# A nanobody against a Peptostreptococcaceae helix-turn-helix protein

How can a binder cover exposed nonpolar side chains without stranding the charges beside them? This site on a DNA-binding helix-turn-helix protein from Peptostreptococcaceae mixes proline, isoleucine and phenylalanine with aspartate and glutamate. The first group benefits from shedding water, while the second needs polar partners to replace any it loses.

Target sequence: MLGERIRNFRKNKSITLQQLSDETGLSIGYISQIERNLVDPSLSSLRKISKSLDIPTYLLMETEKYSDDLTTKSGDVIMMKQPNSTVEYHLLTPMPNETFIPKSLAIKFFLDPKSCDGDFPVIHESEEIVMLEKGEVIIHLPDEDIKLSVGDTTIIKSNIPHIIENLTDDIAIGLSIFTPAIWKFPFSK

Starting nanobody: QVQLQESGGGLVQAGGSLRLSCAVSGSISSMFYVGWYRQAPGKQREFVASIFRSGSTRYRDSVKGRFTISRDNAKNTVYLQMNSLKPEDTAVYYCNAFDASGRYTDDGPQYWGQGTQVTVSS

Co-folded model of the target and the binder:
């Protein structure tokens, strides 16, 4: 089951055993044995494989869950909020599966008044488009702060640390689009 | 390799003042963010104040108007001036910095100091 999931994700991304071996540092033989369920991989090996496949490690370990729906209906949006968090996210693009892995992730964020979208700045390889639908935010970047008002859009370049702040007394609502998609939830450090 | 060293903690009576210092090895101007966090016994670590590379500052609501964060780039040091201290400010105070370059190391882009104890007696 685990090995079959790894093989299916790899093949659906058109990645050869040689390419996966080159990126992970694991031998072709070892990866082949893992995919055939002949050996139980270490957690370290699983993390290397999932990083190379650009998927969260938990998707390799999760029991089979499948959806072909490309449309996310407003009533079926996956909502994510960490305990004591001042930000809530609605997932707008499909979760990856063995047959389709979206190249982009779109989320809607709901940022409480007088708060930030996290306790610490974040950094990620993905470029992030931010479009504001309600309220205002300040995006803190290394060399500048950017104020977004309703209807404004900006892009945060790859690997630029940032944090989004709502200084107002009203909720801020916006969209973030990540390319490539980020599948580590909440967005990891 | 970035290292952070806090100093300036101690025991003070309510209403008193302390100034914490965070000395940053290397160049402080390479940090996107330098901030202060605190942790009281049995509680989660919480944000106190931060200063961004841009010069913008941010404060936890409960300290706004009482605490001031500042930096001296020539000395590679960030300060937290704490005035009108209250017993609820008692905690270990940690300096935190976040690298502007986005470079991952084994220590990551985020660095922590060892902490300095602040005790405010009633």
């Amino acid at each position: 089951m685990l090995g079959e999931r790894i093989r299916n994700f790899r093949k659906n991304k058109s990645i050869t055993l040689q390419q996966l071996s080159d990126e992970t540092g694991l031998s072709i033989g070892y990866i082949s044995q893992i995919e055939r369920n002949l050996v139980d991989p270490s957690l370290s090996s699983l993390r290397k494989i999932s990083k190379s496949l650009d998927i969260p490690t938990y998707l390799l370990m999760e029991t089979e869950k499948y959806s072909d729906d490309l449309t996310t209906k407003s009533g079926d949006v996956i909502m994510m909020k960490q305990p004591n968090s001042t930000v809530e996210y609605h997932l707008l693009t499909p979760m990856p599966n063995e047959t389709f892995i979206p190249k982009s992730l779109a989320i809607k964020f709901f940022l409480d008044p007088k708060s930030c979208d996290g306790d610490f700045p974040v950094i990620h390889e993905s470029e992030e488009i931010v479009m504001l639908e309600k309220g205002e935010v300040i995006i803190h970047l290394p060399d500048e702060d950017i104020k977004l008002s309703v209807g404004d859009t900006t892009i945060i370049k790859s690997n630029i640390p940032h944090i989004i702040e709502n200084l107002t007394d009203d909720i801020a609502i916006g969209l973030s689009i990540f390319t490539p998609a980020i599948w580590k939830f909440p967005f990891s450090k | 390799q970035v290292q952070l060293q806090e100093s300036g903690g101690g025991l003070v009576q309510a209403g008193g003042s302390l100034r914490l210092s965070c000395a940053v090895s290397g160049s402080i101007s390479s940090m996107f963010y330098v901030g202060w966090y605190r942790q009281a016994p049995g509680k989660q670590r919480e944000f106190v104040a931060s200063i961004f590379r841009s010069g913008s500052t941010r404060y936890r609501d409960s300290v706004k108007g009482r605490f001031t964060i500042s930096r001296d780039n020539a000395k590679n040091t960030v300060y937290l001036q704490m005035n009108s201290l209250k017993p609820e400010d008692t905690a270990v105070y940690y300096c935190n910095a976040f690298d502007a370059s986005g470079r991952y190391t084994d220590d990551g882009p985020q660095y922590w100091g060892q902490g300095t104890q602040v005790t405010v007696s009633s």

All structures and outcomes here are computed, and none comes from a binding measurement. Residues are numbered sequentially along each chain, without an antibody numbering scheme. Each mutant is made from and compared with the current lead, initially the starting nanobody.

## Mutant 1: A100L/G102L

In the binder's CDR3, A100 grazes target P142, and G102 grazes target I123 and N159. With both swapped to leucine, the mutant ranks far lower. No reliable binding mode emerges, possibly because at least one position lacks room for a branched side chain.

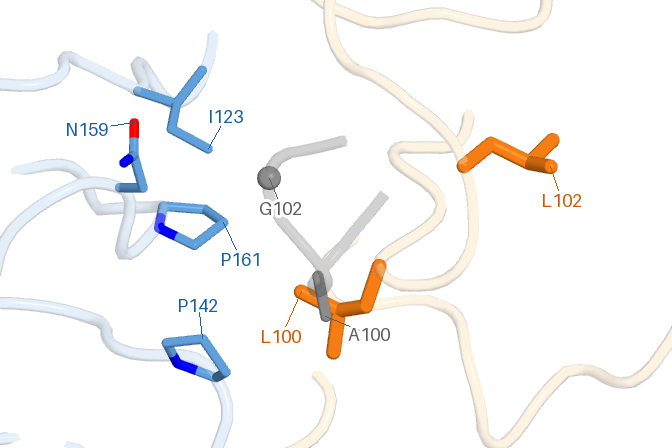
A100L/G102L is shown with old side chains in gray, new ones in orange, and target I123, P142, N159 and P161 in blue. In every panel, a dashed line is a polar contact in that particular model; the text goes by what most predictions agree on, which may be fewer bonds.

## Mutant 2: S54R/Q110N

Binder S54 in CDR2 hydrogen-bonds to target D145, while Q110 in CDR3 rests against target F120. Predicted affinity is higher after these swaps, and the mutant becomes the current lead. R54 lies along target D143 and E144 and hydrogen-bonds to the D143 backbone, N110 retains the F120 contact, and binder F98 gains target V122. A long cation plausibly suits this acidic stretch.

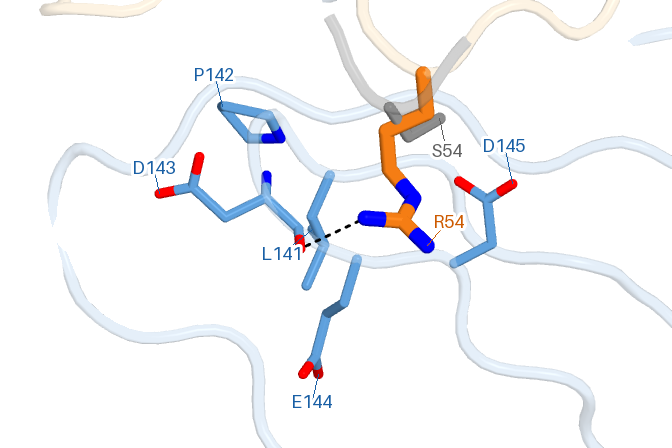
S54R is shown beside target D143, E144 and D145.

## Mutant 3: R54S

This swap restores serine where binder R54 meets target D143 and E144, leaving N110 in place. The mutant is predicted to bind worse. Serine recovers its hydrogen bond to target D145, apparently a poor exchange for arginine's reach and charge. The comparison isolates a benefit from R54, which stays.

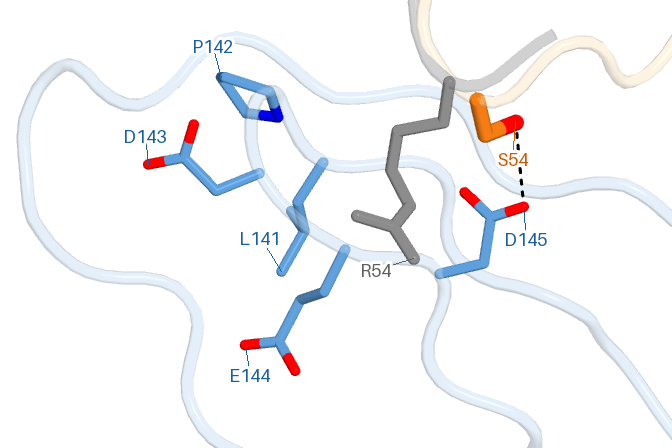
R54S is shown with target residues L141 through D145.

## Mutant 4: Y33W/R58L

Binder Y33 in CDR1 touches target F120 and P121, and R58 in CDR2 touches target C116 and E165. The mutant ranks about the same and is not carried forward. W33 adds target D119 and I163, while L58 keeps both of arginine's neighbors. The extra contact may be worth little, or the swaps may offset each other.

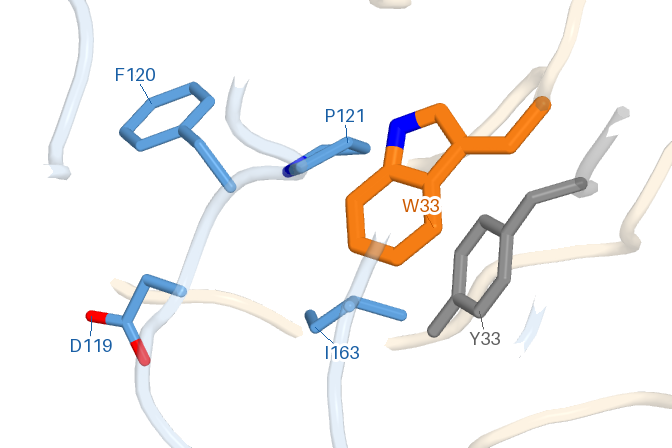
Y33W is shown among target D119, F120, P121 and I163.

## Mutant 5: R54Y/R58Y

Tyrosines replace binder R54, beside target D143 and E144, and binder R58, beside target C116 and E165. The modelled interface deteriorates. Y54 touches target D145, and Y58 meets target S115 and C116 and hydrogen-bonds to T86. Binder R53 loses its salt bridge to target D143. Removing two positive charges from an acidic neighborhood probably outweighs the new contacts.

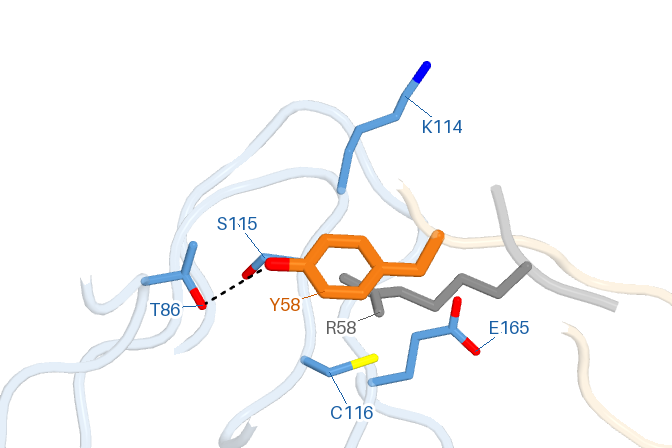
R58Y is shown with target T86, S115, C116 and E165.

## Mutant 6: R58Y/Y104F

Binder R58 lies against target C116 and E165, and Y104 in CDR3 against target I123. Together these swaps are expected to reduce affinity sharply. The nanobody cannot be placed with confidence, so contacts cannot show whether the added ring or the missing hydroxyl matters more.

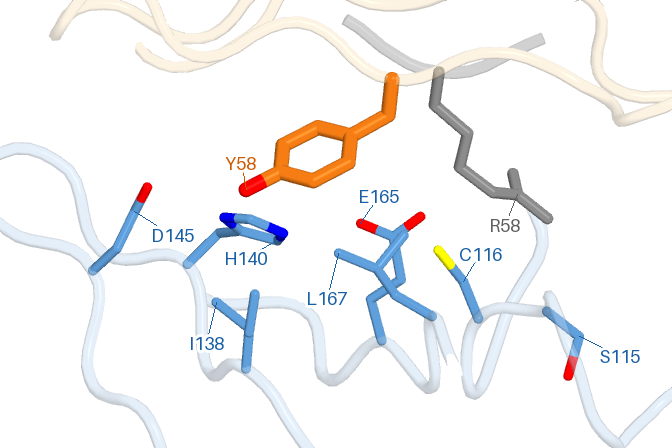
R58Y is shown near target C116, H140, D145 and E165.

## Mutant 7: R54G/N110R

The binder gives up R54, which engages target D143 and E144, and gains arginine at N110, next to target F120. Predicted affinity is far lower, with no dependable pose. Net charge is unchanged, suggesting that its location matters, although glycine might also loosen CDR2.

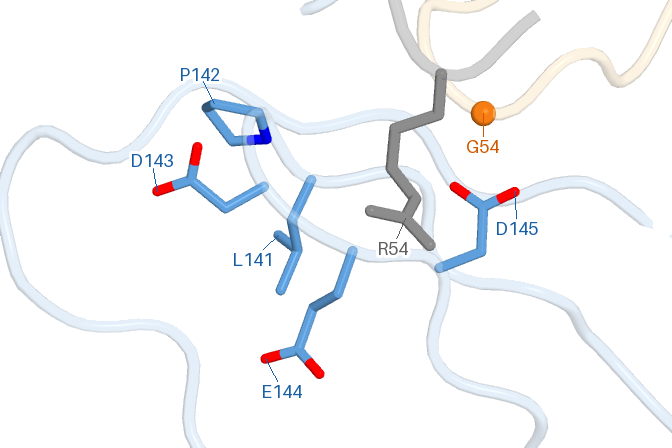
R54G is shown alongside target D143, E144 and D145.

## Mutant 8: P109Y

Binder P109 in CDR3 only brushes target I123. With tyrosine here, the mutant ranks lower and is set aside. Y109 makes equally marginal contact, so the loop may surrender proline's rigidity without burying useful surface in return.

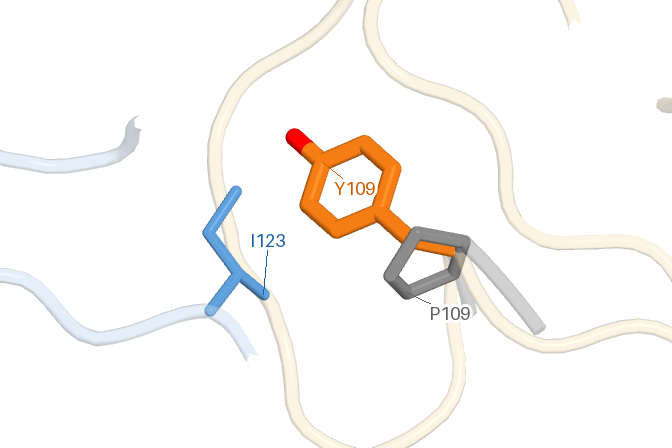
P109Y is shown next to target I123.

## Mutant 9: F98I

Binder F98 in CDR3 covers target P121, V122, I123 and P161. Isoleucine leaves predicted affinity essentially unchanged, and the current lead keeps phenylalanine. I98 touches only the two prolines, which suggests that they are the important partners for this position.

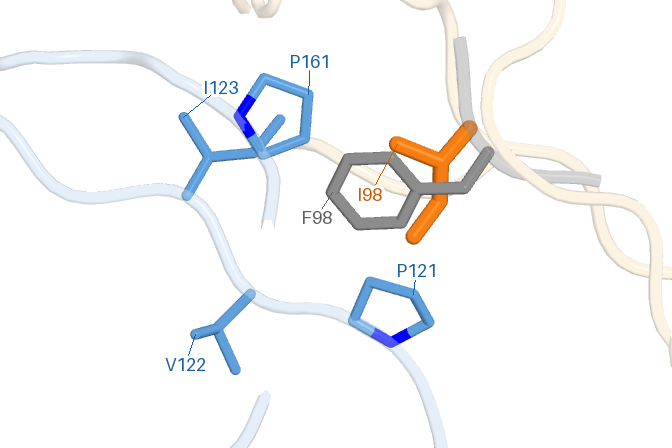
F98I is shown with target P121, V122, I123 and P161.

## Mutant 10: F52N/R53I

In the binder's CDR2, F52 sits against target H140 and I163, and R53 forms a salt bridge with target D143. The mutant is predicted to bind far worse. No trustworthy complex results; losing both an aromatic contact and an ion pair is a likely cause, but their shares cannot be separated.

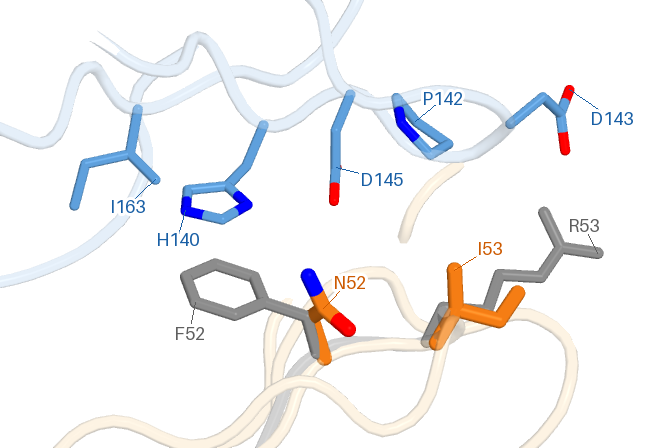
F52N/R53I is laid onto the earlier design's pose, with target H140, D143 and I163.

## Mutant 11: R58F/Y104W

Phenylalanine replaces binder R58 at target C116 and E165, and tryptophan replaces binder Y104 at target I123. The modelled interface deteriorates severely. The pose shifts, bringing F58 to target H140 and I163 and W104 to target F120 and I123. Binder F32 in CDR1 loses target P121, H140 and L141, so the new rings seem to find partners at its expense.

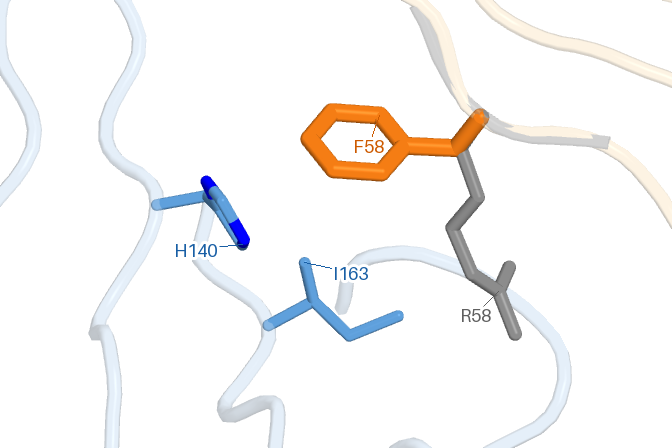
R58F is shown at target H140 and I163, with the old binder laid onto the new pose.

## Mutant 12: G102A/P109Y

Binder G102 skims target I123 and P161, and binder P109 also skims I123. This pair of swaps is expected to enhance affinity, and both enter the current lead. Y109 now presses against I123, while A102 makes only light contacts. Binder Y104 gains target H124 and E125 and a backbone hydrogen bond to N159. Because P109Y alone ranks lower, alanine appears to help, perhaps by shaping CDR3, though it is never tested alone.

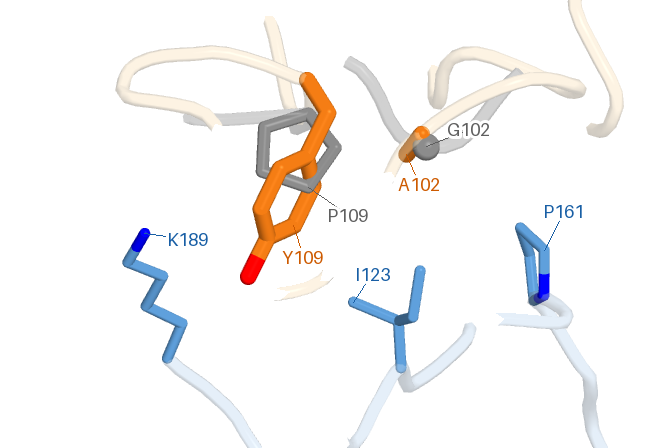
G102A/P109Y is shown with target I123, P161 and K189.

## Mutant 13: Y33D/F52H

Binder Y33 hydrogen-bonds to the backbone of target D119 and touches F120 and P121, while binder F52 meets target H140 and I163. The mutant ranks far lower. D33 scarcely reaches P121, and H52 turns to target P142 and the L141 backbone. Several CDR3 contacts also disappear. Lost nonpolar coverage and a carboxylate near target D119 could both contribute.

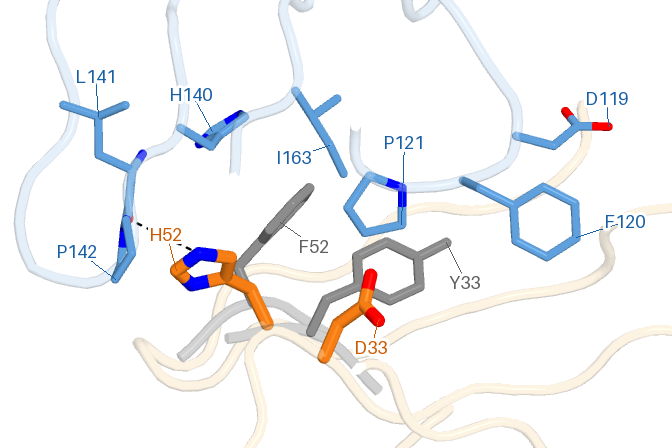
Y33D/F52H is shown among target D119, F120, P121, H140, L141 and P142.

## Mutant 14: Y104R

Binder Y104 lies against target H124 and E125, with a backbone hydrogen bond to N159. Arginine here is expected to reduce affinity. R104 loses these contacts and merely grazes target I123. Despite the nearby glutamate, the position seems to need tyrosine's shape more than a positive charge.

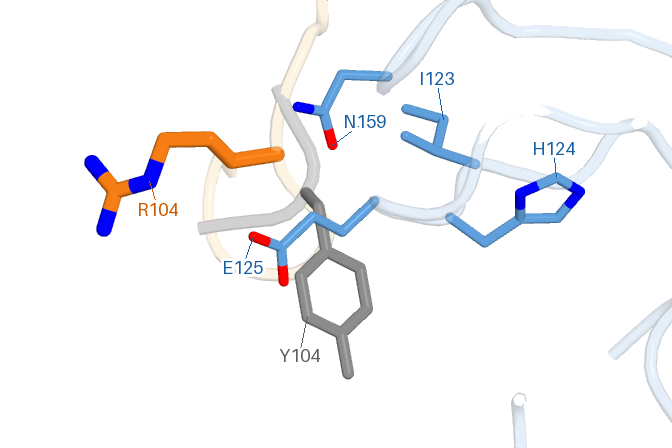
Y104R is shown beside target I123, H124, E125 and N159.

## Mutant 15: F98I

This swap returns in a loop carrying A102 and Y109, where binder F98 touches target P121, I123 and P161. The mutant is predicted to bind better and becomes the current lead. I98 keeps both prolines, while binder Y109 gains target V122 and a hydrogen bond to the I123 backbone. Binder Y37 also gains contact with target F120. The smaller side chain may make room for Y109, an advantage unavailable with proline at 109.

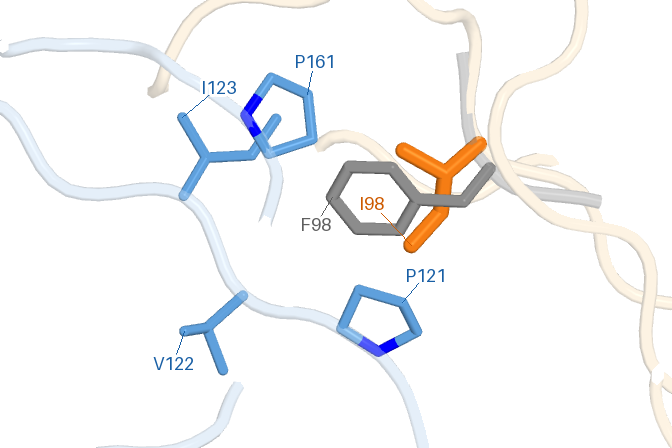
F98I is shown against target P121, V122, I123 and P161.

## Mutant 16: F52Y/Y104V

Binder F52 contacts target H140 and I163. Binder Y104 spans target I123, H124 and E125, with hydrogen bonds to N159 and K184. Predicted affinity is lower after the swaps, and neither is kept. Y52 retains its partners, but V104 reaches only I123, and binder Y109 loses its hydrogen bond. Valine looks the likelier cause, although neither swap is isolated.

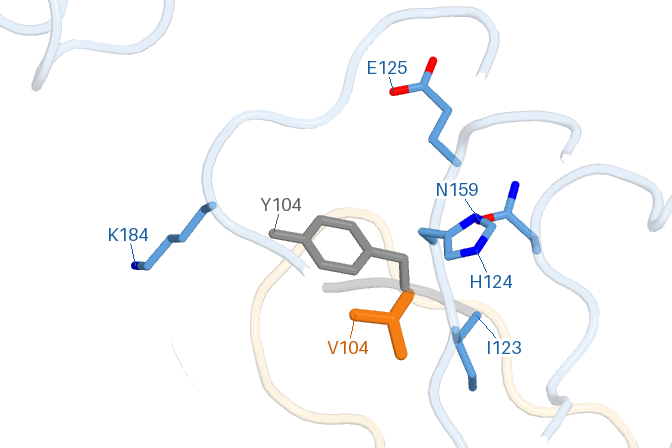
Y104V is shown with target I123, H124, E125, N159 and K184.

## The final design

The best design is mutant 15, which carries S54R/F98I/G102A/P109Y/Q110N. It ranks far higher than the starting nanobody, and its interface is predicted with confidence.

Final sequence: QVQLQESGGGLVQAGGSLRLSCAVSGSISSMFYVGWYRQAPGKQREFVASIFRRGSTRYRDSVKGRFTISRDNAKNTVYLQMNSLKPEDTAVYYCNAIDASARYTDDGYNYWGQGTQVTVSS

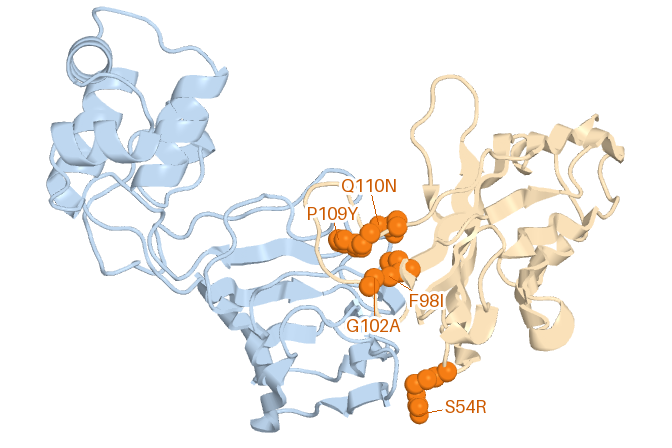
The final complex is shown with the target in pale blue, the binder in pale orange, and side chains that differ from the start as orange spheres.

## What this target wants from a binder

The predictions favor a largely aromatic center. Binder F32 covers target P121, H140 to P142, P161 and H162, and binder F52 meets target H140 and I163. Binder Y33 and framework Y37 touch target F120 and hydrogen-bond to the D119 backbone, with binder N110 also against F120.

Along the acidic edge, they favor arginines in CDR2. In the final model, binder R53, R54 and R58 form salt bridges with target D143, D145 and E165, respectively. The evidence is clearest for R54, since leucine at 58 is tolerated alongside W33.

In CDR3, they favor a combination: small alanine at 102, compact isoleucine at 98, and tyrosines at 104 and 109 that together cover target V122 to E125. Binder D106 adds a salt bridge to target K184.

The predictions disfavor paired leucines at binder positions 100 and 102, and tyrosine at 109 without A102. Every mutant with a ring at 58, or a replacement for F52 or Y104, also ranks lower, although nearly all of these carry a second swap that may share the blame.